# Reading the interface between a minibinder and a DUF317 protein

The binder covers a stretch of β-sheet and its bordering loops on a DUF317 domain-containing protein from Actinomycetes. The strands offer leucine, valine and tyrosine side chains for nonpolar packing, while the surroundings supply serines, acidic groups and exposed backbone.

Target sequence: MVPEFRPSDAWFADWPFDVSTLVRMAATVSAAGDAVPEFLATLTRDESADGVYYRGGYYVEVSGDEPGEQWRIILGSAGEDGFDSVLSAADDLVEALRAAPDDVRLTWQELPATRAPG

Starting minibinder, 70 residues: QEYVRAMLVKPNIDFKVGDDPPVKVDLYVFELEPGRYVVAALDEDGNSVQPMLVTAKTPEEAAEKFLKAQ

Structure prediction before any mutation:
Amino acid sequence: MVPEFRPSDAWFADWPFDVSTLVRMAATVSAAGDAVPEFLATLTRDESADGVYYRGGYYVEVSGDEPGEQWRIILGSAGEDGFDSVLSAADDLVEALRAAPDDVRLTWQELPATRAPG
Amino acid sequence: QEYVRAMLVKPNIDFKVGDDPPVKVDLYVFELEPGRYVVAALDEDGNSVQPMLVTAKTPEEAAEKFLKAQ
Repeated sequence: MVPEFRPSDAWFADWPFDVSTLVRMAATVSAAGDAVPEFLATLTRDESADGVYYRGGYYVEVSGDEPGEQWRIILGSAGEDGFDSVLSAADDLVEALRAAPDDVRLTWQELPATRAPG
Repeated sequence: QEYVRAMLVKPNIDFKVGDDPPVKVDLYVFELEPGRYVVAALDEDGNSVQPMLVTAKTPEEAAEKFLKAQ
């Protein structure tokens, strides 16, 4: 129904794997009905920032949240356990999307750690 | 590839999670773009307790906001 996230060998090999690593990936989700809002409702919402949520060792940032629209969901974490945490976040999202309509679409994007241009 | 480098802002501080006894952490700040940071308390093994997205003017302010939110 929706693809599980399977990290590419290139993405995994590209990270320095030290305490100073920030790991991020994106999910683009469409036709999910209420499944994304319901997923977000299981997280701790940041009361000081729209579209920011937390669980355990990862954070979630969401945009494009209008009904019937495409959702962009950033999953991120840091530290030496950052990849395990983001993979866990990806699994949590996939599990939540099991409740979505059959025509749900999900694509994954591995994000490099980047600095904003000056 | 470009990547975000961590800035160690507060080394070896006591960090309290809920009702548990404080643990020693290093506070790292990751600049995503001007004014937007991820702050993480990393324990001795380098594991993140709870990374948090923070709006702030400086990395030091981001760390202070992170600590106040705990």

All structures and binding outcomes described here come from computation, not experiment. Each variant is built on the current lead, initially the starting design, and its substitutions are kept only if predicted binding is stronger.

## Variant 1: E2L, A6F, Q50M

Binder E2 grazes target T114 and R115, binder A6 rests on target S20, and binder Q50 lies against target Y54. With all three replaced, predicted binding is essentially unchanged.

The new leucine meets target P112 and forms a backbone hydrogen bond with R115. The phenylalanine adds target A116, and the methionine stays on Y54. Binder L53 loses its backbone hydrogen bond to target Y54, so gains and losses may cancel.

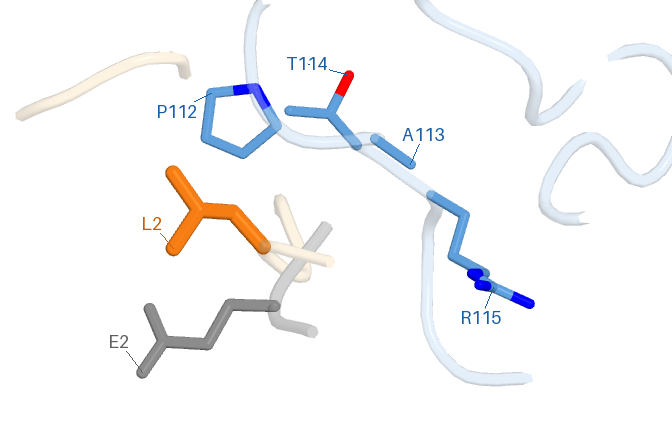
E2L beside target P112, T114 and R115, with the old side chain in gray, the new one in orange and target residues in blue. Only one of the repeated predictions is pictured each time, with dashes for its possible hydrogen bonds; some don't hold up in repeat predictions, and the text doesn't count them.

## Variant 2: V38K, D45M

V38, on the binder's third strand, sits against target L22 and Y59, while binder loop residue D45 only brushes target E80. Predicted binding is far weaker.

No reliable bound arrangement emerges, so new contacts cannot be assigned. Burying a charged lysine in a nonpolar patch is a plausible cause, though D45M may contribute.

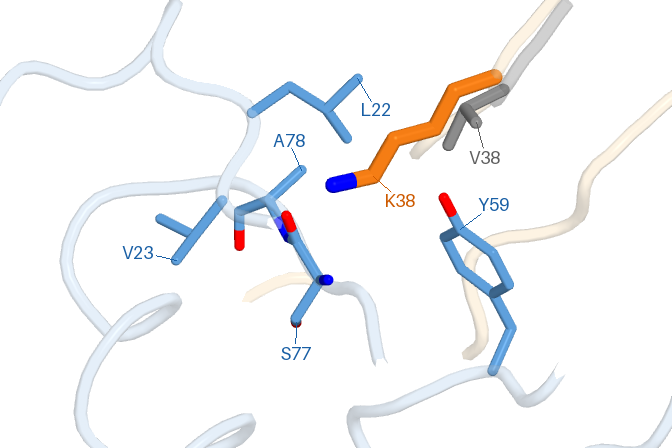
V38K laid onto the current lead's pose, near target L22, Y59 and A78.

## Variant 3: F30W

On the binder's second strand, F30 covers target S20, T21, L22 and A78. Tryptophan makes predicted binding stronger, and this variant becomes the current lead.

W30 keeps those contacts and adds a hydrogen bond to the backbone of target S20. Its larger ring carries an NH donor that phenylalanine lacks, which probably suits this partly polar site. Elsewhere, binder S48 gains hydrogen bonds to target S77 and A78, and binder R5 meets target P117.

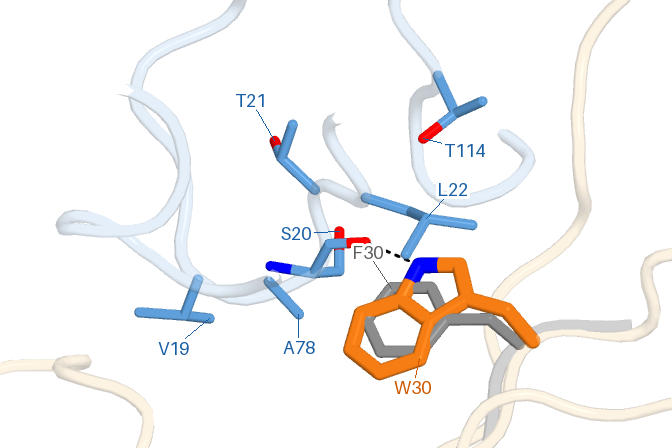
F30W among target S20, T21, L22 and A78.

## Variant 4: L32W, L42G, V49H

Three binder strand positions change: L32 lightly touches target L22 and R24, L42 rests on target V19 and G79, and V49 skims target G56 and G57. The result is much weaker predicted binding.

The binder cannot be placed with confidence. Glycine removes a packing side chain and may loosen its strand, while either new ring could crowd the interface. These effects cannot be separated here.

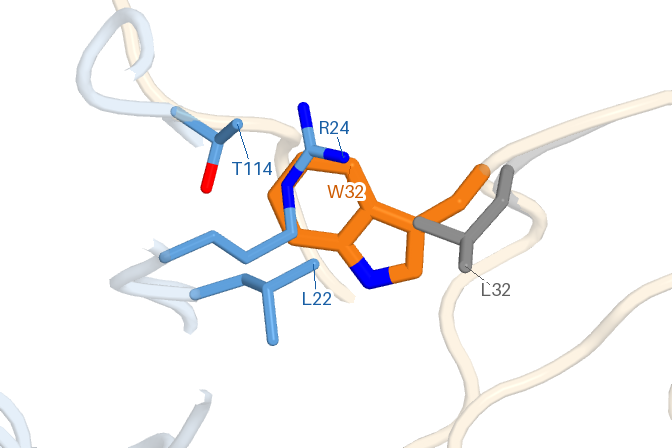
L32W superimposed on the current lead's pose, beside target L22, R24 and T114.

## Variant 5: S48N, P51V

Binder loop residue S48 hydrogen-bonds to target S77, D81 and the A78 backbone. P51, on the binder's fourth strand, contacts target G57, Y58, Y59 and S77. Predicted binding becomes far stronger, and both substitutions join the current lead.

N48 retains the serine's bonds, adds one to target S85 and touches G57. V51 contacts less of the sheet but forms a backbone hydrogen bond with target G56. Asparagine's longer reach and valine's backbone NH, absent in proline, may both help, apparently outweighing the lost bond between binder L53 and target Y54.

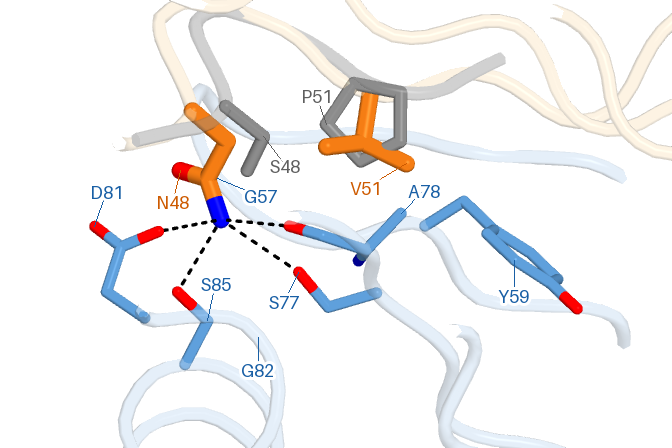
P51V and S48N with target G57, S77, D81 and S85.

## Variant 6: N47K, Q50R

Binder N47 leans on target D81, while binder Q50 touches target Y54 and hydrogen-bonds to the G56 backbone. Introducing two positive charges leaves predicted binding about level.

K47 gains a salt bridge with target E80, and R50 largely repeats the glutamine's contacts. An ion pair may add little when water competes for both charges.

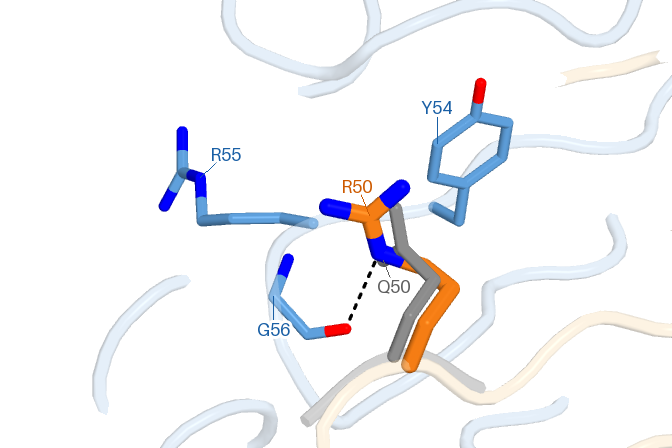
Q50R alongside target Y54, R55 and G56.

## Variant 7: V4I, G46R, A69K

In the binder's loops, V4 contacts target L22, T114 and R115, and G46 shares a backbone hydrogen bond with target E80. A69, on the binder's helix, scarcely reaches target Y54. Predicted binding is stronger, so all three substitutions carry forward.

I4 adds a backbone bond with target A113. R46 keeps its backbone bond and reaches target V19. K69 forms a salt bridge with target D46 and a hydrogen bond with target S48. Binder Y3 and E31 also gain contacts with the target's C-terminal tail. The broader interface probably helps, but no single substitution can take the credit.

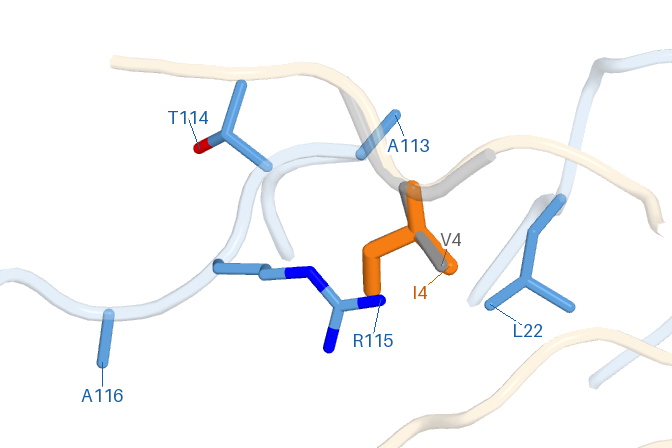
V4I next to target L22, A113, T114 and R115.

## Variant 8: Y3R, L32S, L53E

Binder Y3 lies against target P16, A113 and T114. On the binder's strands, L32 meets target L22 and R24, and L53 meets target V52, Y59 and E61. Predicted binding weakens sharply.

R3 retains only target T114, S32 hardly reaches its partners, and E53 brings negative charge close to target E61. Lost packing and repulsion are both likely costs.

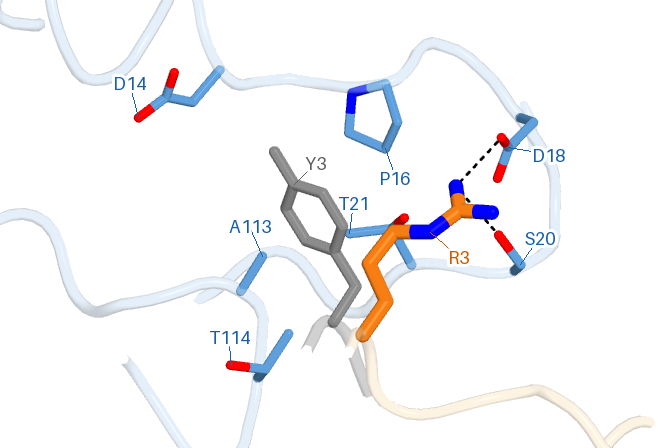
Y3R near target P16, A113 and T114.

## Variant 9: I4A, W30Y, N47D

Binder I4 spans target L22 and the tail, binder W30 covers the patch around target S20, and binder N47 touches target D81. Together, the substitutions give weaker predicted binding.

A4 loses target R115, and its backbone bond shifts to T114. Y30 loses target T21 and bonds to the backbone of V19 instead of S20. D47 sits near the acidic target E80 and D81. Reduced packing, repulsion or both could be responsible.

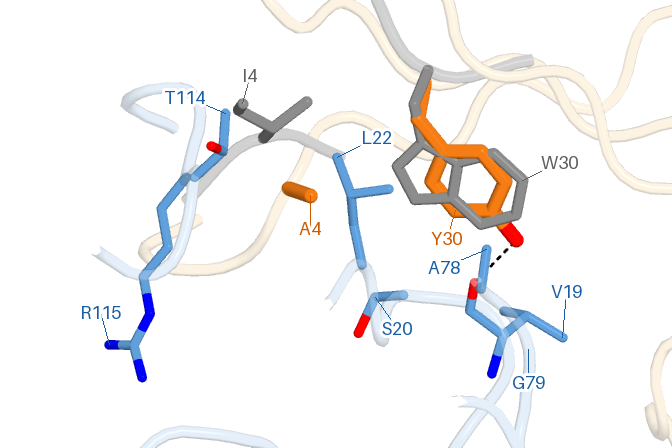
W30Y and I4A with target V19, S20, L22 and T114.

## Variant 10: Q1E, Y3L, E31S

Binder Q1 hydrogen-bonds to target T114, binder Y3 touches target P16, A113 and T114, and the backbone of binder E31 bonds to target R115. Predicted binding holds steady.

E1 and S31 preserve those hydrogen bonds, while L3 keeps only target A113. The tyrosine ring seems dispensable here, and the bond at binder position 31 probably survives because it uses the main chain.

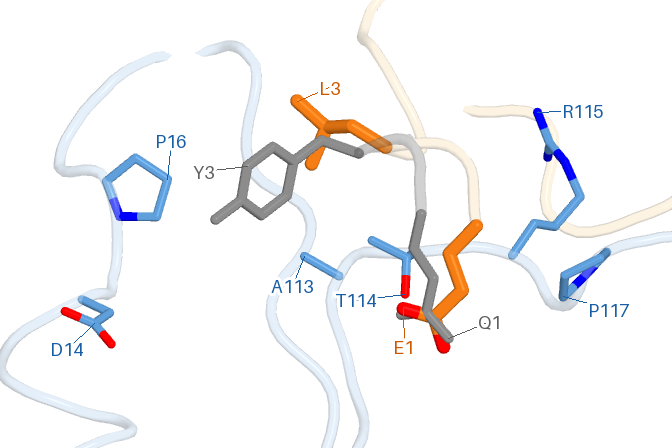
Y3L and Q1E beside target P16, A113 and T114.

## Variant 11: Q1L, Y28I, M52Y

Binder Q1 bonds to target T114, while on the binder's strands Y28 touches target V19 and M52 touches target Y54. This combination has far weaker predicted binding.

L1 loses the hydrogen bond but adds contact with target P117, I28 has no lasting target contact, and Y52 remains on target Y54. These modest changes do not readily explain so large a drop.

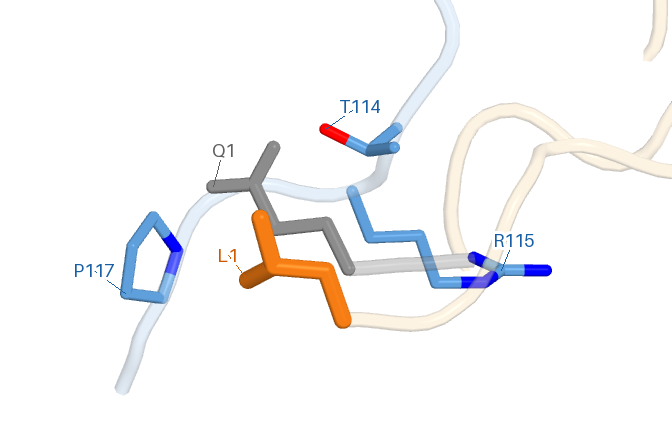
Q1L near target T114, R115 and P117.

## Variant 12: E2Q, N48L

Binder E2 shares a backbone bond with target R115, and binder N48 hydrogen-bonds to target S77, A78, D81 and S85. Predicted binding is much weaker.

Leucine is close to asparagine in size, but its side chain cannot hydrogen-bond, and L48 merely touches target G57. Binder L42, R46 and N47 also lose interactions, and Q2 only grazes target R115. Losing the polar network is the likeliest cause, although E2Q is not excluded.

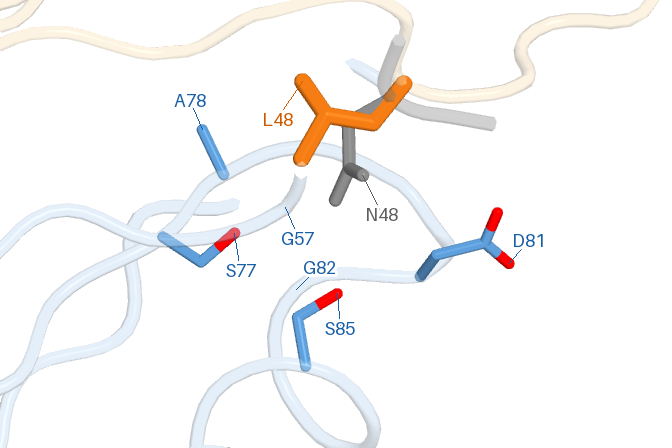
N48L among target G57, S77, D81 and S85.

## Variant 13: I4F, R36H, L53V

Binder I4 sits between target L22 and the tail, binder R36 forms a salt bridge with target E61, and binder L53 contacts target V52, Y59 and E61. There is no appreciable change in predicted binding.

F4 extends its packing to target R24 and A113, H36 hydrogen-bonds to target E61, and V53 keeps the leucine's partners. Each replacement appears to do much the same job as its predecessor.

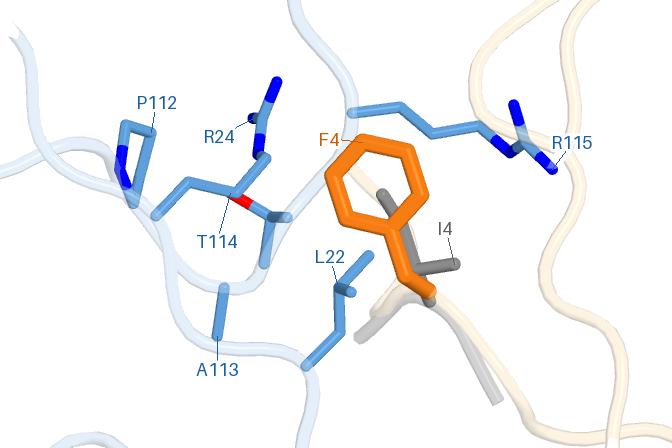
I4F with target L22, R24, A113 and T114.

## Variant 14: W30Y, V38F

Binder W30 and V38 share target L22 from neighbouring strands. The tryptophan also covers target S20, T21 and A78, and the valine touches target Y59. Predicted binding comes out far weaker.

Y30 shifts toward target V19 and loses T21 and A78, while F38 spreads onto target S77 and A78. The binder's first three residues lose interactions with the target's tail. The bulkier phenylalanine may be displacing the binder, with W30Y a possible added cost.

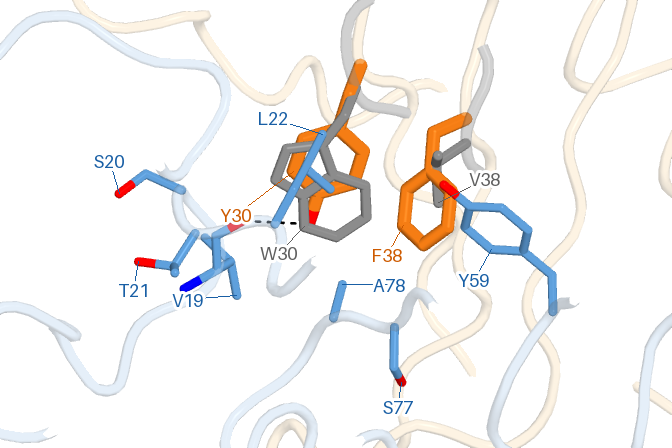
W30Y and V38F facing target V19, L22, Y59 and A78.

## Variant 15: N47D, A63I

Binder N47 rests on target D81, whereas A63, in the binder's helix, has no persistent target contact. The pair weakens predicted binding.

D47 places its charge beside target D81, I63 stays off the interface, and binder I4 loses target L22. Both variants containing N47D are predicted to bind more weakly, which suggests repulsion, though neither isolates it.

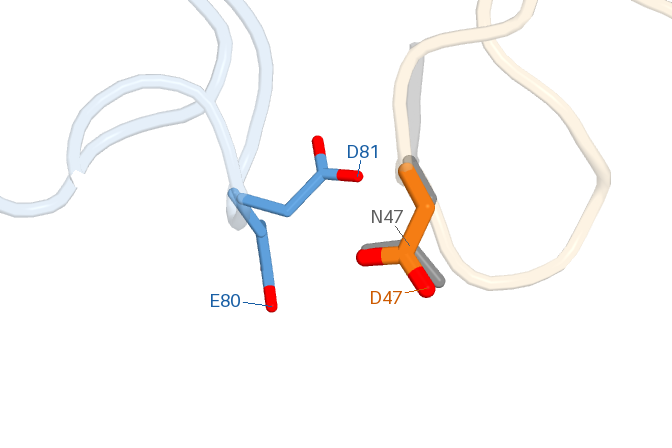
N47D beside target E80 and D81.

## Variant 16: L32D

L32, on the binder's second strand, lies against target L22 and R24. With aspartate here, predicted binding is weaker.

D32 forms a salt bridge with target R24 but gives up the leucine's packing. The ion pair probably fails to repay the lost nonpolar contact and the cost of stripping water from a carboxylate.

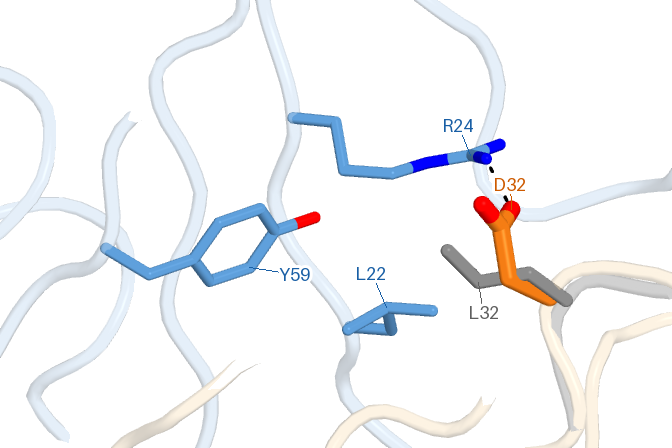
L32D near target L22, R24 and Y59.

## Variant 17: R46E, N47V

Binder R46 touches target V19 and shares a backbone bond with E80, while binder N47 contacts target D81. Predicted binding stays about the same.

E46 and V47 preserve these interactions, and binder Y3 gains a hydrogen bond to the backbone of target D14. Positive charge therefore seems unnecessary at binder position 46.

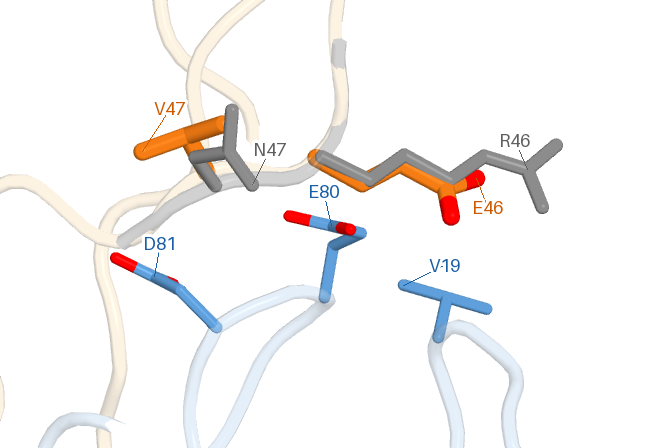
R46E and N47V with target V19, E80 and D81.

## Variant 18: Y28I

Y28, on the binder's second strand, leans against target V19. Isoleucine makes no clear difference to predicted binding.

That contact disappears, while binder R46 gains a hydrogen bond to target S20 that may compensate. The drop in variant 11 thus probably reflects Q1L, M52Y or the combination of substitutions, rather than Y28I alone.

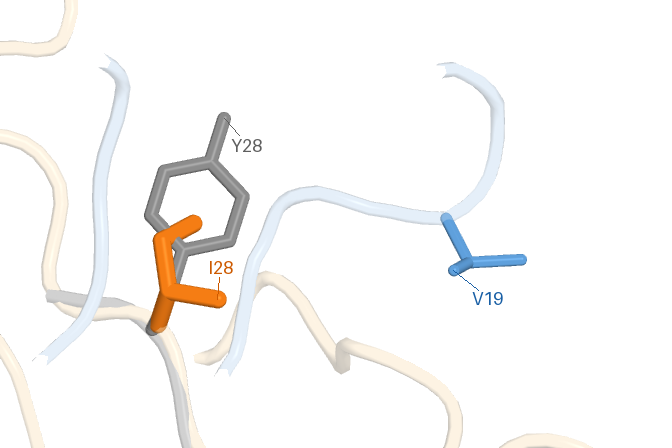
Y28I next to target V19.

## The final design and what this target wants

Variant 7 is the best design overall. It carries V4I, F30W, G46R, S48N, P51V and A69K, with a confidently modelled interface and far stronger predicted binding than the start.

Final sequence: QEYIRAMLVKPNIDFKVGDDPPVKVDLYVWELEPGRYVVAALDEDRNNVQVMLVTAKTPEEAAEKFLKKQ

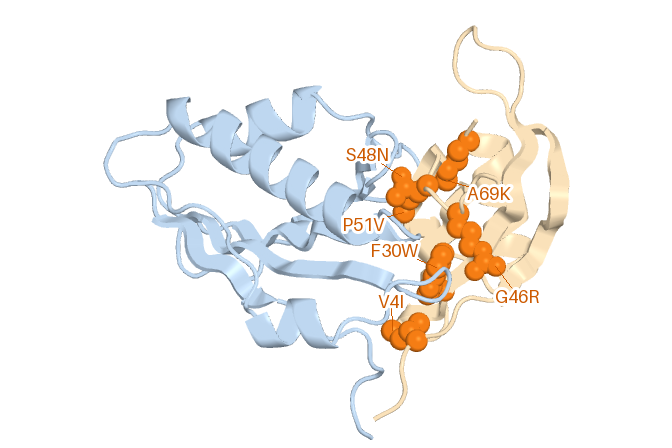
The final complex, with the target in pale blue, the binder in pale orange and side chains that differ from the start as orange spheres.

The predictions favor a nonpolar binder face over target L22 and Y59: tryptophan at position 30, leucine at 32, a compact valine at 38, and leucine or valine at 53. The evidence is cleanest at 30 and 32, where substitutions appear alone.

Around that face, they favor hydrogen bonds. Binder N48 engages target S77, A78, D81 and S85, binder V51 pairs with the backbone of target G56, and a sizeable hydrophobic residue at binder position 4 holds the target's tail. Binder K69 may help through target D46, while binder positions 28, 31, 46 and 50 tolerate the replacements tried.

The predictions argue against charged or small polar residues in the nonpolar face, extra bulk at binder position 38, aspartate at 47 and leucine at 48. They also favor keeping good packing over trading it for a salt bridge.